The target was a DUF6980 domain-containing protein from Actinomycetes.

Target sequence: MSDQCCESMAFHLTWHCDLHEDPFDCPGALVEFIPKFQEYGLIVHDGGTSVIGIAFCPWCGSRLPDSQRDRWFEELDRRGIEPGGDDVPAEFEDDRWLQA

Starting minibinder: SPPPLPFPLEKIDGDDTLGVKGAVYDEFTNSYIVIVNYENYEDELTKEVVKELLGEELGAVDVNVYPDEEEKTAVVKLYFAD

Modelled complex:
Amino acid sequence: MSDQCCESMAFHLTWHCDLHEDPFDCPGALVEFIPKFQEYGLIVHDGGTSVIGIAFCPWCGSRLPDSQRDRWFEELDRRGIEPGGDDVPAEFEDDRWLQA
Amino acid sequence: SPPPLPFPLEKIDGDDTLGVKGAVYDEFTNSYIVIVNYENYEDELTKEVVKELLGEELGAVDVNVYPDEEEKTAVVKLYFAD
């Protein structure tokens, strides 16, 4: 059961190479969904988890949800919390911070 | 490893019309998925425009373009012959 815009997006979001389960370690992995930002992105493979956000599915052309990345940073700023600091609340590590 | 693009990403906008923000190779369709900005292009970014500005120079055999007119960015898919 896929909640994605198309079968290609669903495949690429779950694909990993034979050597690794983490797609960020797989040179052939193309896209990822980042729960804390609600963001789809192209994987840049810089040795970390960096992505370039995309607004449209490369396979079917459907518009993807808007990223919550700016709102995430604004909310931490309102709380006086440095995004890279040790005191970032745990609910900001996934989509829990979006709960009203 | 994905094959390299035919030229450096930072030099594909020879007339400063398109800037490339990133690219990945899709081995399943022999294509590149490219994120471009077109803030310097005054009209709609169409398939035909992208073919002229980018596709012909890179040797792509087909192009799909999904523009975001508000942000002036686009997801572009460039297909290559085997």

Nothing was measured at the bench; all structures and effects on binding were computed.

## Mutant 1: T29N/E57R

Neither T29, in a binder loop, nor E57, in its helix, made steady contact with the target. With T29N/E57R, the binder ranked above the starting design in predicted binding and became the current lead. N29 grazed target W59, while R57 found no lasting partner. So light a contact did not explain the gain.

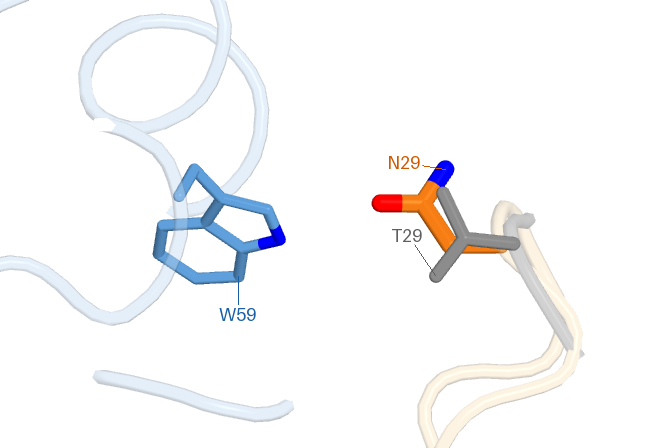
T29N beside target W59, with the old side chain gray, the new one orange and the target blue. The close-ups each come from a single predicted structure, whose polar contacts are dashed; the text goes by what most predictions agree on, which may be fewer bonds.

## Mutant 2: N29F/I33L/Y66A/V75A

Besides N29, this mutant changed binder strand residues: I33 lay against target L42, P58 and W59, Y66 against target F56, P58 and G61, and V75 against target I54 and P58. Predicted binding fell sharply, and the binder could not be placed reliably. The alanines probably stripped away nonpolar packing, though no mutation was tested alone.

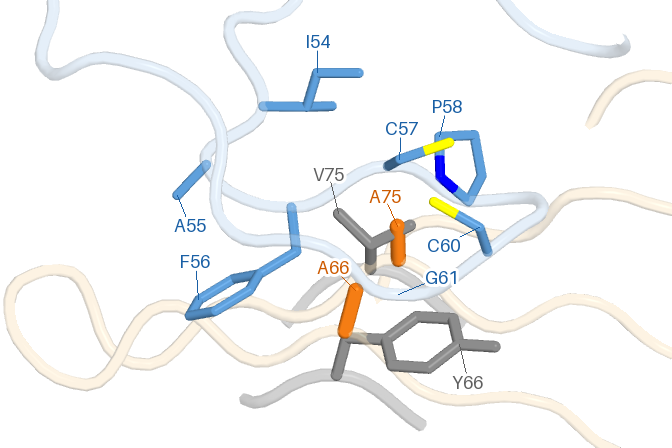
Y66A and V75A near target I54, F56, P58 and G61.

## Mutant 3: V24I/Y66R

Binder V24, in the first strand, touched target L30 and L42, while Y66 covered the target loop around P58. Given V24I/Y66R, the binder was expected to bind far worse than the current lead. No dependable complex emerged. Flexible, charged arginine may have been a poor substitute for an aromatic ring, or isoleucine may have crowded the leucines.

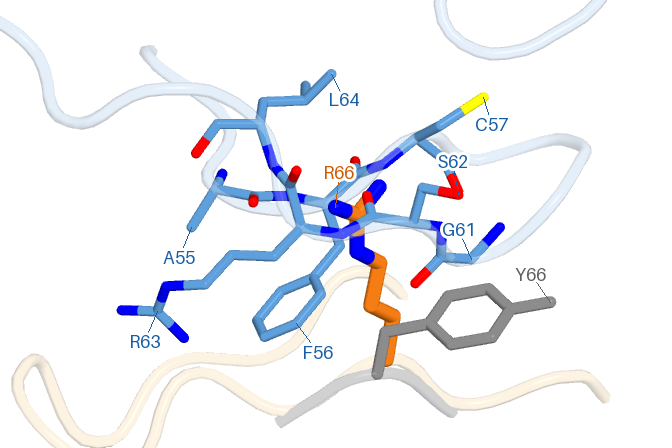
Y66R, overlaid on the earlier pose, near target F56, G61 and R63.

## Mutant 4: D26L/Y66F

Binder D26 rested on target L30 and hydrogen-bonded to target W59; Y66 met target F56, P58 and G61. Once D26L/Y66F was made, the modelled grip was far looser than the current lead's. The binding mode became uncertain. A leucine side chain cannot accept a hydrogen bond, which offered one explanation, although the tyrosine hydroxyl was also gone.

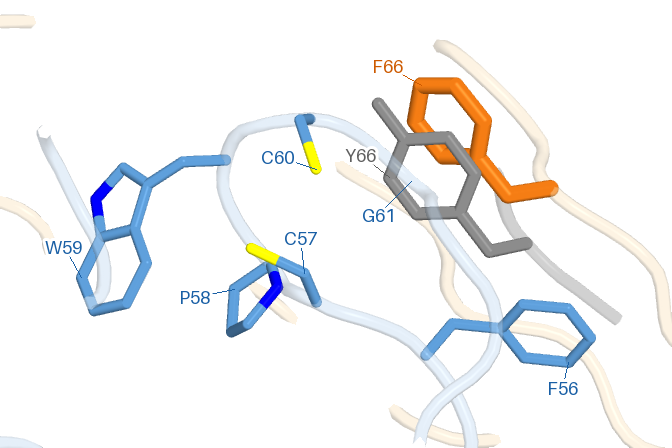
Y66F beside target F56, P58 and G61.

## Mutant 5: F28S/V75Y

F28, in a binder loop, nestled against target F11, H12 and W15, and V75 against target I54 and P58. With F28S/V75Y, the binder was predicted to rank far below the current lead, and its position was unresolved. Serine presumably gave up the aromatic packing, while tyrosine may have overfilled the valine's space.

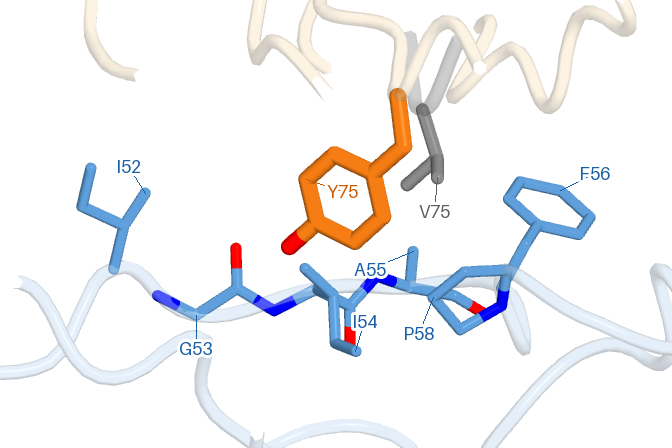
V75Y, overlaid on the earlier pose, near target I54, F56 and P58.

## Mutant 6: P67Q/K77F

Binder P67, in the third strand, brushed target F56, and K77, in the fourth, leaned on target P58. Computed binding dropped steeply with P67Q/K77F, leaving no trustworthy contacts to inspect. Removing proline might have loosened the backbone beside binder Y66, or the rigid phenyl ring might have fitted poorly.

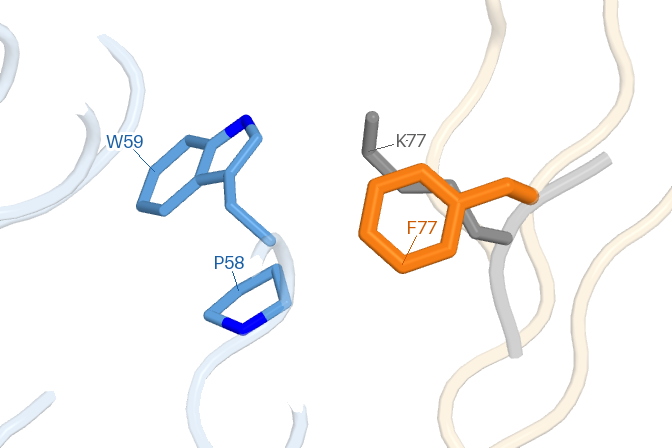
K77F beside target P58 and W59.

## Mutant 7: E27Q/F28M/Y66T/D68E

Binder E27 skimmed target G28, and D68 lightly touched target A55, F56 and R63. The rings of F28 and Y66 lay by target W15 and F56, respectively. Given these mutations, the binder was expected to bind much worse. Its placement was doubtful, plausibly because aromatic packing was lost at separate patches at once.

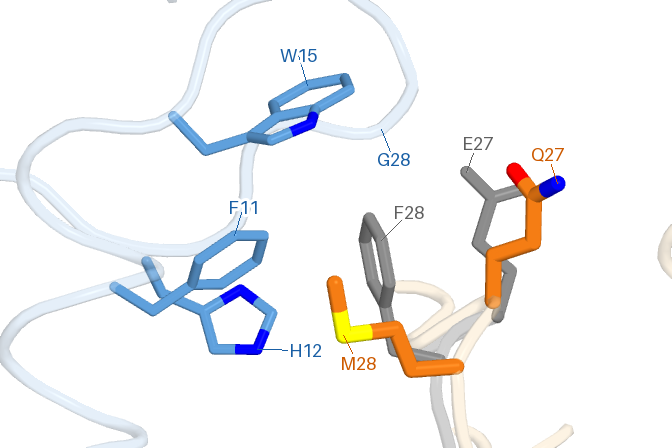
F28M and E27Q near target F11, H12, W15 and G28.

## Mutant 8: K21G/Y66R

Binder K21 only just reached target I52, whereas Y66 sat against target F56, P58 and G61. After K21G/Y66R, the predicted hold was far weaker than the current lead's, with no settled arrangement. The echo of mutant 3 cast suspicion on arginine, though glycine could also have destabilized the first strand.

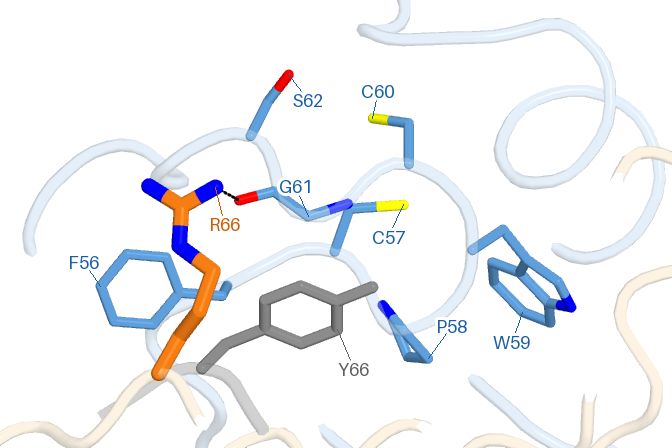
Y66R near target F56, P58 and G61.

## Mutant 9: I33V/Y66F

Binder I33, in the second strand, contacted target L42, P58 and W59, sharing that proline with binder Y66. With I33V/Y66F, the design ranked far below the current lead in modelled binding. No convincing interface remained. Only a methylene and a hydroxyl had been removed, suggesting that at least one position needed a close fit.

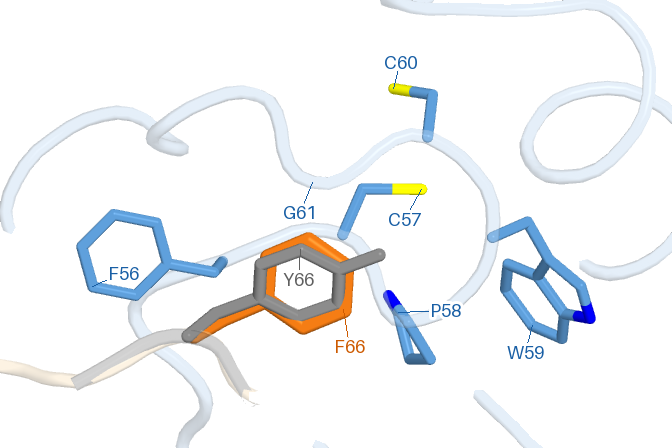
Y66F, overlaid on the earlier pose, beside target F56, P58 and G61.

## Mutant 10: P3K/K77V

P3, near the binder's amino terminus, had no steady partner, and K77 lay against target P58. Predicted binding rose with P3K/K77V, and both mutations were carried forward. V77 kept the proline contact, while K3 stayed unengaged. Valine suits a strand and offers a compact nonpolar surface, which may have helped, but its effect was not isolated.

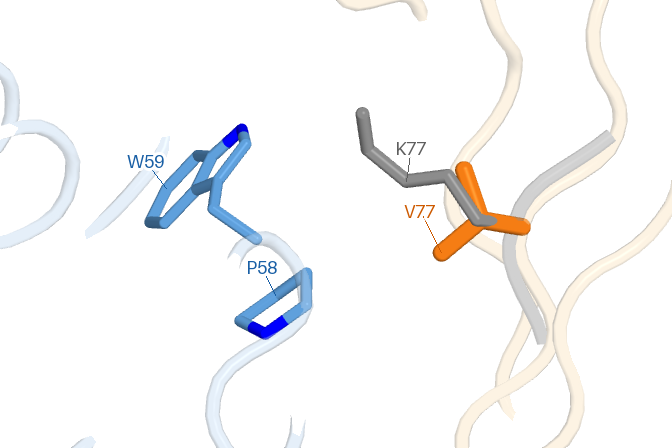
K77V beside target P58 and W59.

## Mutant 11: S1G/P4Y/F28W/Y79K

Binder S1 and P4 had no lasting target contacts, F28 met target F11, H12 and W15, and Y79 grazed target P58. Given these mutations, the binder was expected to bind better, and it became the current lead. W28 retained the old partners and also reached target G28 and L30; G1, Y4 and K79 made no steady contact. The larger indole plausibly covered the patch more fully, although the other mutations may have contributed.

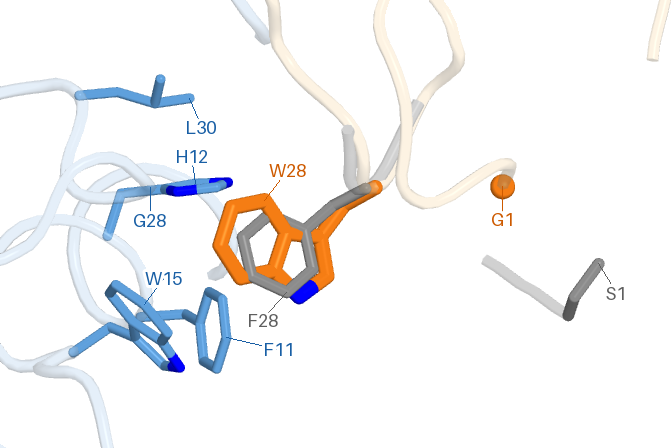
F28W and S1G, shown with target F11, H12, W15, G28 and L30.

## Mutant 12: G22K/I33E

Binder G22 brushed target I52, and I33 sat among target L42, P58 and W59. Once G22K/I33E was made, the computed grip was much looser than the current lead's, and the orientation was unclear. Burying a carboxylate against nonpolar residues was probably costly, and lysine may have lacked room.

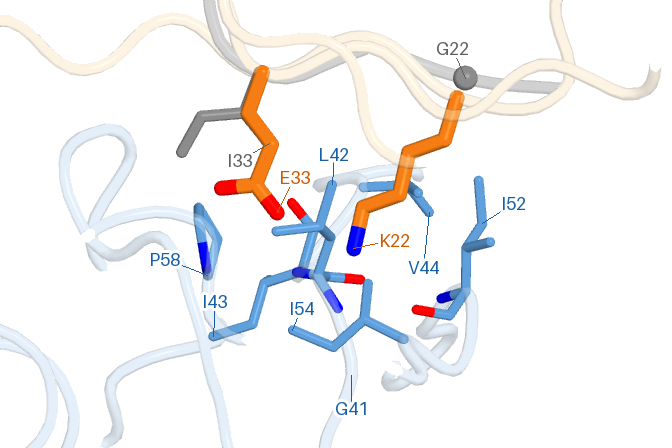
I33E and G22K, overlaid on the earlier pose, near target L42, I52 and P58.

## Mutant 13: I33L/I35M/V75I/V77Y

Binder I35 touched target L42, I52 and I54, while binder I33, V75 and V77 converged on target P58. With these mutations, the binder was predicted to rank far below the current lead. It had no well-defined seat on the target. The face stayed largely hydrophobic, so shape probably mattered as well.

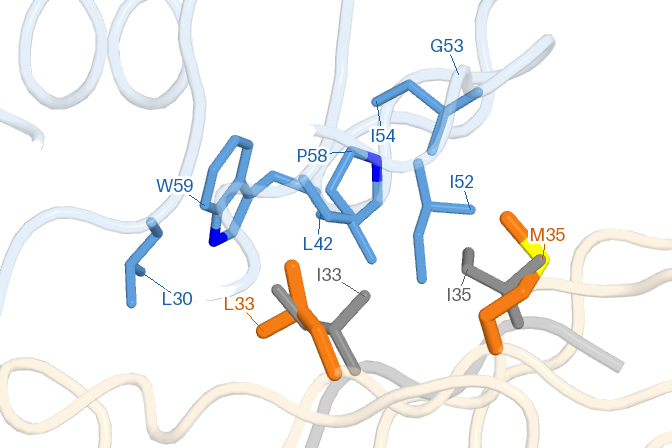
I33L and I35M near target L42, I52, I54, P58 and W59.

## Mutant 14: D26N/D68S

Binder D26 hydrogen-bonded to target W59, and D68 formed a salt bridge with target R63. Modelled binding fell greatly with D26N/D68S, and the complex was poorly determined. Serine could not preserve the ion pair, and neutral asparagine may have been a weaker acceptor; either could have accounted for the loss.

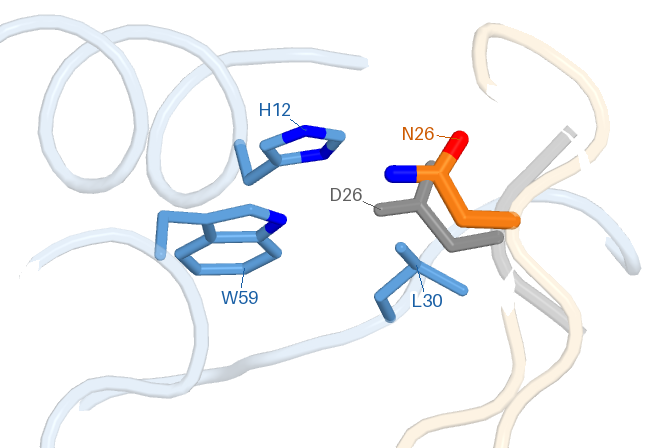
D26N, overlaid on the earlier pose, near target H12, L30 and W59.

## Mutant 15: V75T/V77L

Binder V75 rested on target I54, F56 and P58, and V77 on the same proline. Given V75T/V77L, the binder was expected to bind far worse. No reliable geometry was found. Threonine may have put a hydroxyl into nonpolar surroundings, or leucine may have projected too far.

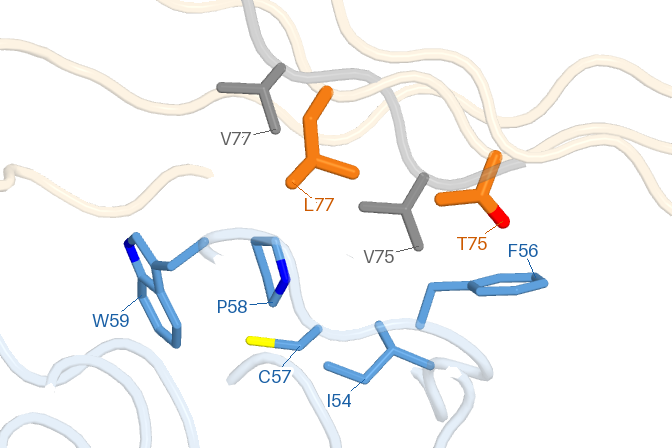
V75T and V77L, overlaid on the earlier pose, near target I54, F56 and P58.

## Mutant 16: D26V/I33Y

Binder D26 and I33 both engaged target W59, by hydrogen bonding and packing, respectively. After D26V/I33Y, the predicted hold was far weaker than the current lead's, and new contacts could not be assigned. Valine lacked the acceptor, and tyrosine probably crowded the nonpolar center.

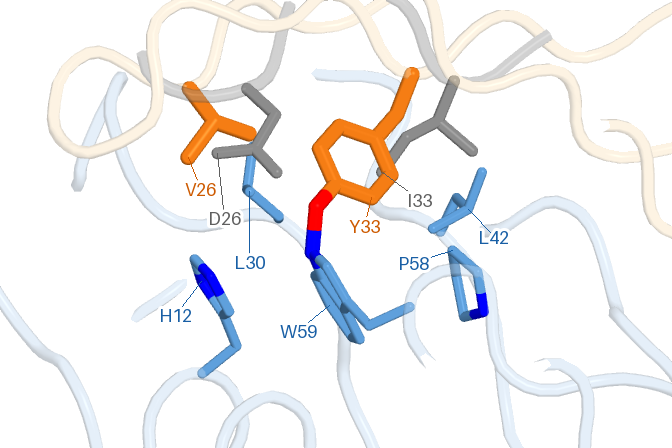
I33Y and D26V near target L30, L42, P58 and W59.

## Mutant 17: K21P/V24M/E27A/V77P

Binder K21 and E27 grazed target I52 and G28, respectively; V24 met target L30 and L42, and V77 met target P58. With these mutations, the binder ranked below the current lead in predicted binding. M24 added target H45, both prolines kept the earlier contacts, and A27 had no steady partner. Elsewhere, binder I35 lost target I54, and binder D68 lost its salt bridge to target R63. The prolines may have distorted their strands and shifted the sheet.

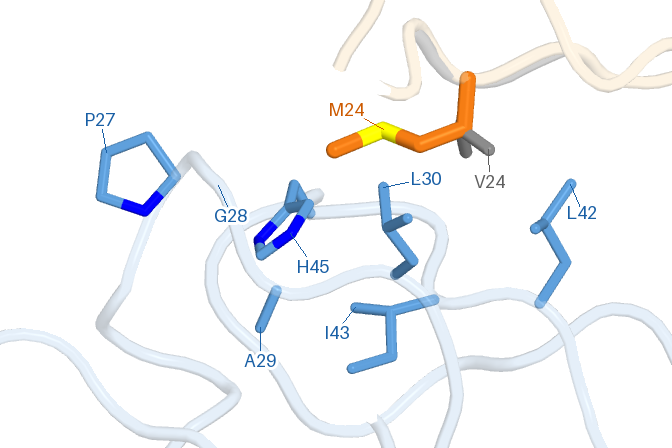
V24M near target L30, L42 and H45.

## What the target favored

The best design was mutant 11, which carried S1G/P3K/P4Y/F28W/T29N/E57R/K77V/Y79K and was predicted to bind far better than the start.

Final sequence: GPKYLPFPLEKIDGDDTLGVKGAVYDEWNNSYIVIVNYENYEDELTKEVVKELLGERLGAVDVNVYPDEEEKTAVVVLKFAD

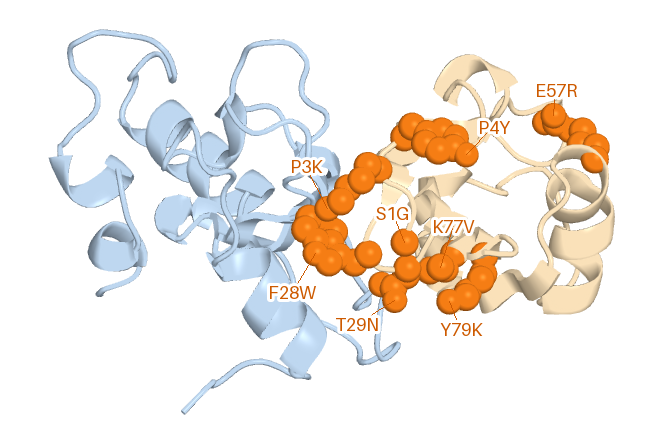
The final complex, with the target pale blue, the binder pale orange and side chains changed from the start as orange spheres.

The predictions favored a binder sheet of compact, branched nonpolar residues: V24, I33, I35, V75 and V77, fitted against target L30, L42, I52, I54, F56, P58 and W59. Around it they favored a large aromatic at binder position 28 for target F11, H12 and W15, tyrosine at 66 for target F56 and G61, and aspartates at 26 and 68 for the hydrogen bond to target W59 and the salt bridge to target R63.

Because mutations always came in groups, individual preferences remained inferences. The predictions disfavored mutants that removed those rings or aspartates, replaced Y66 even with phenylalanine, introduced prolines into strands, or changed the size, branching or polarity of the sheet's nonpolar center.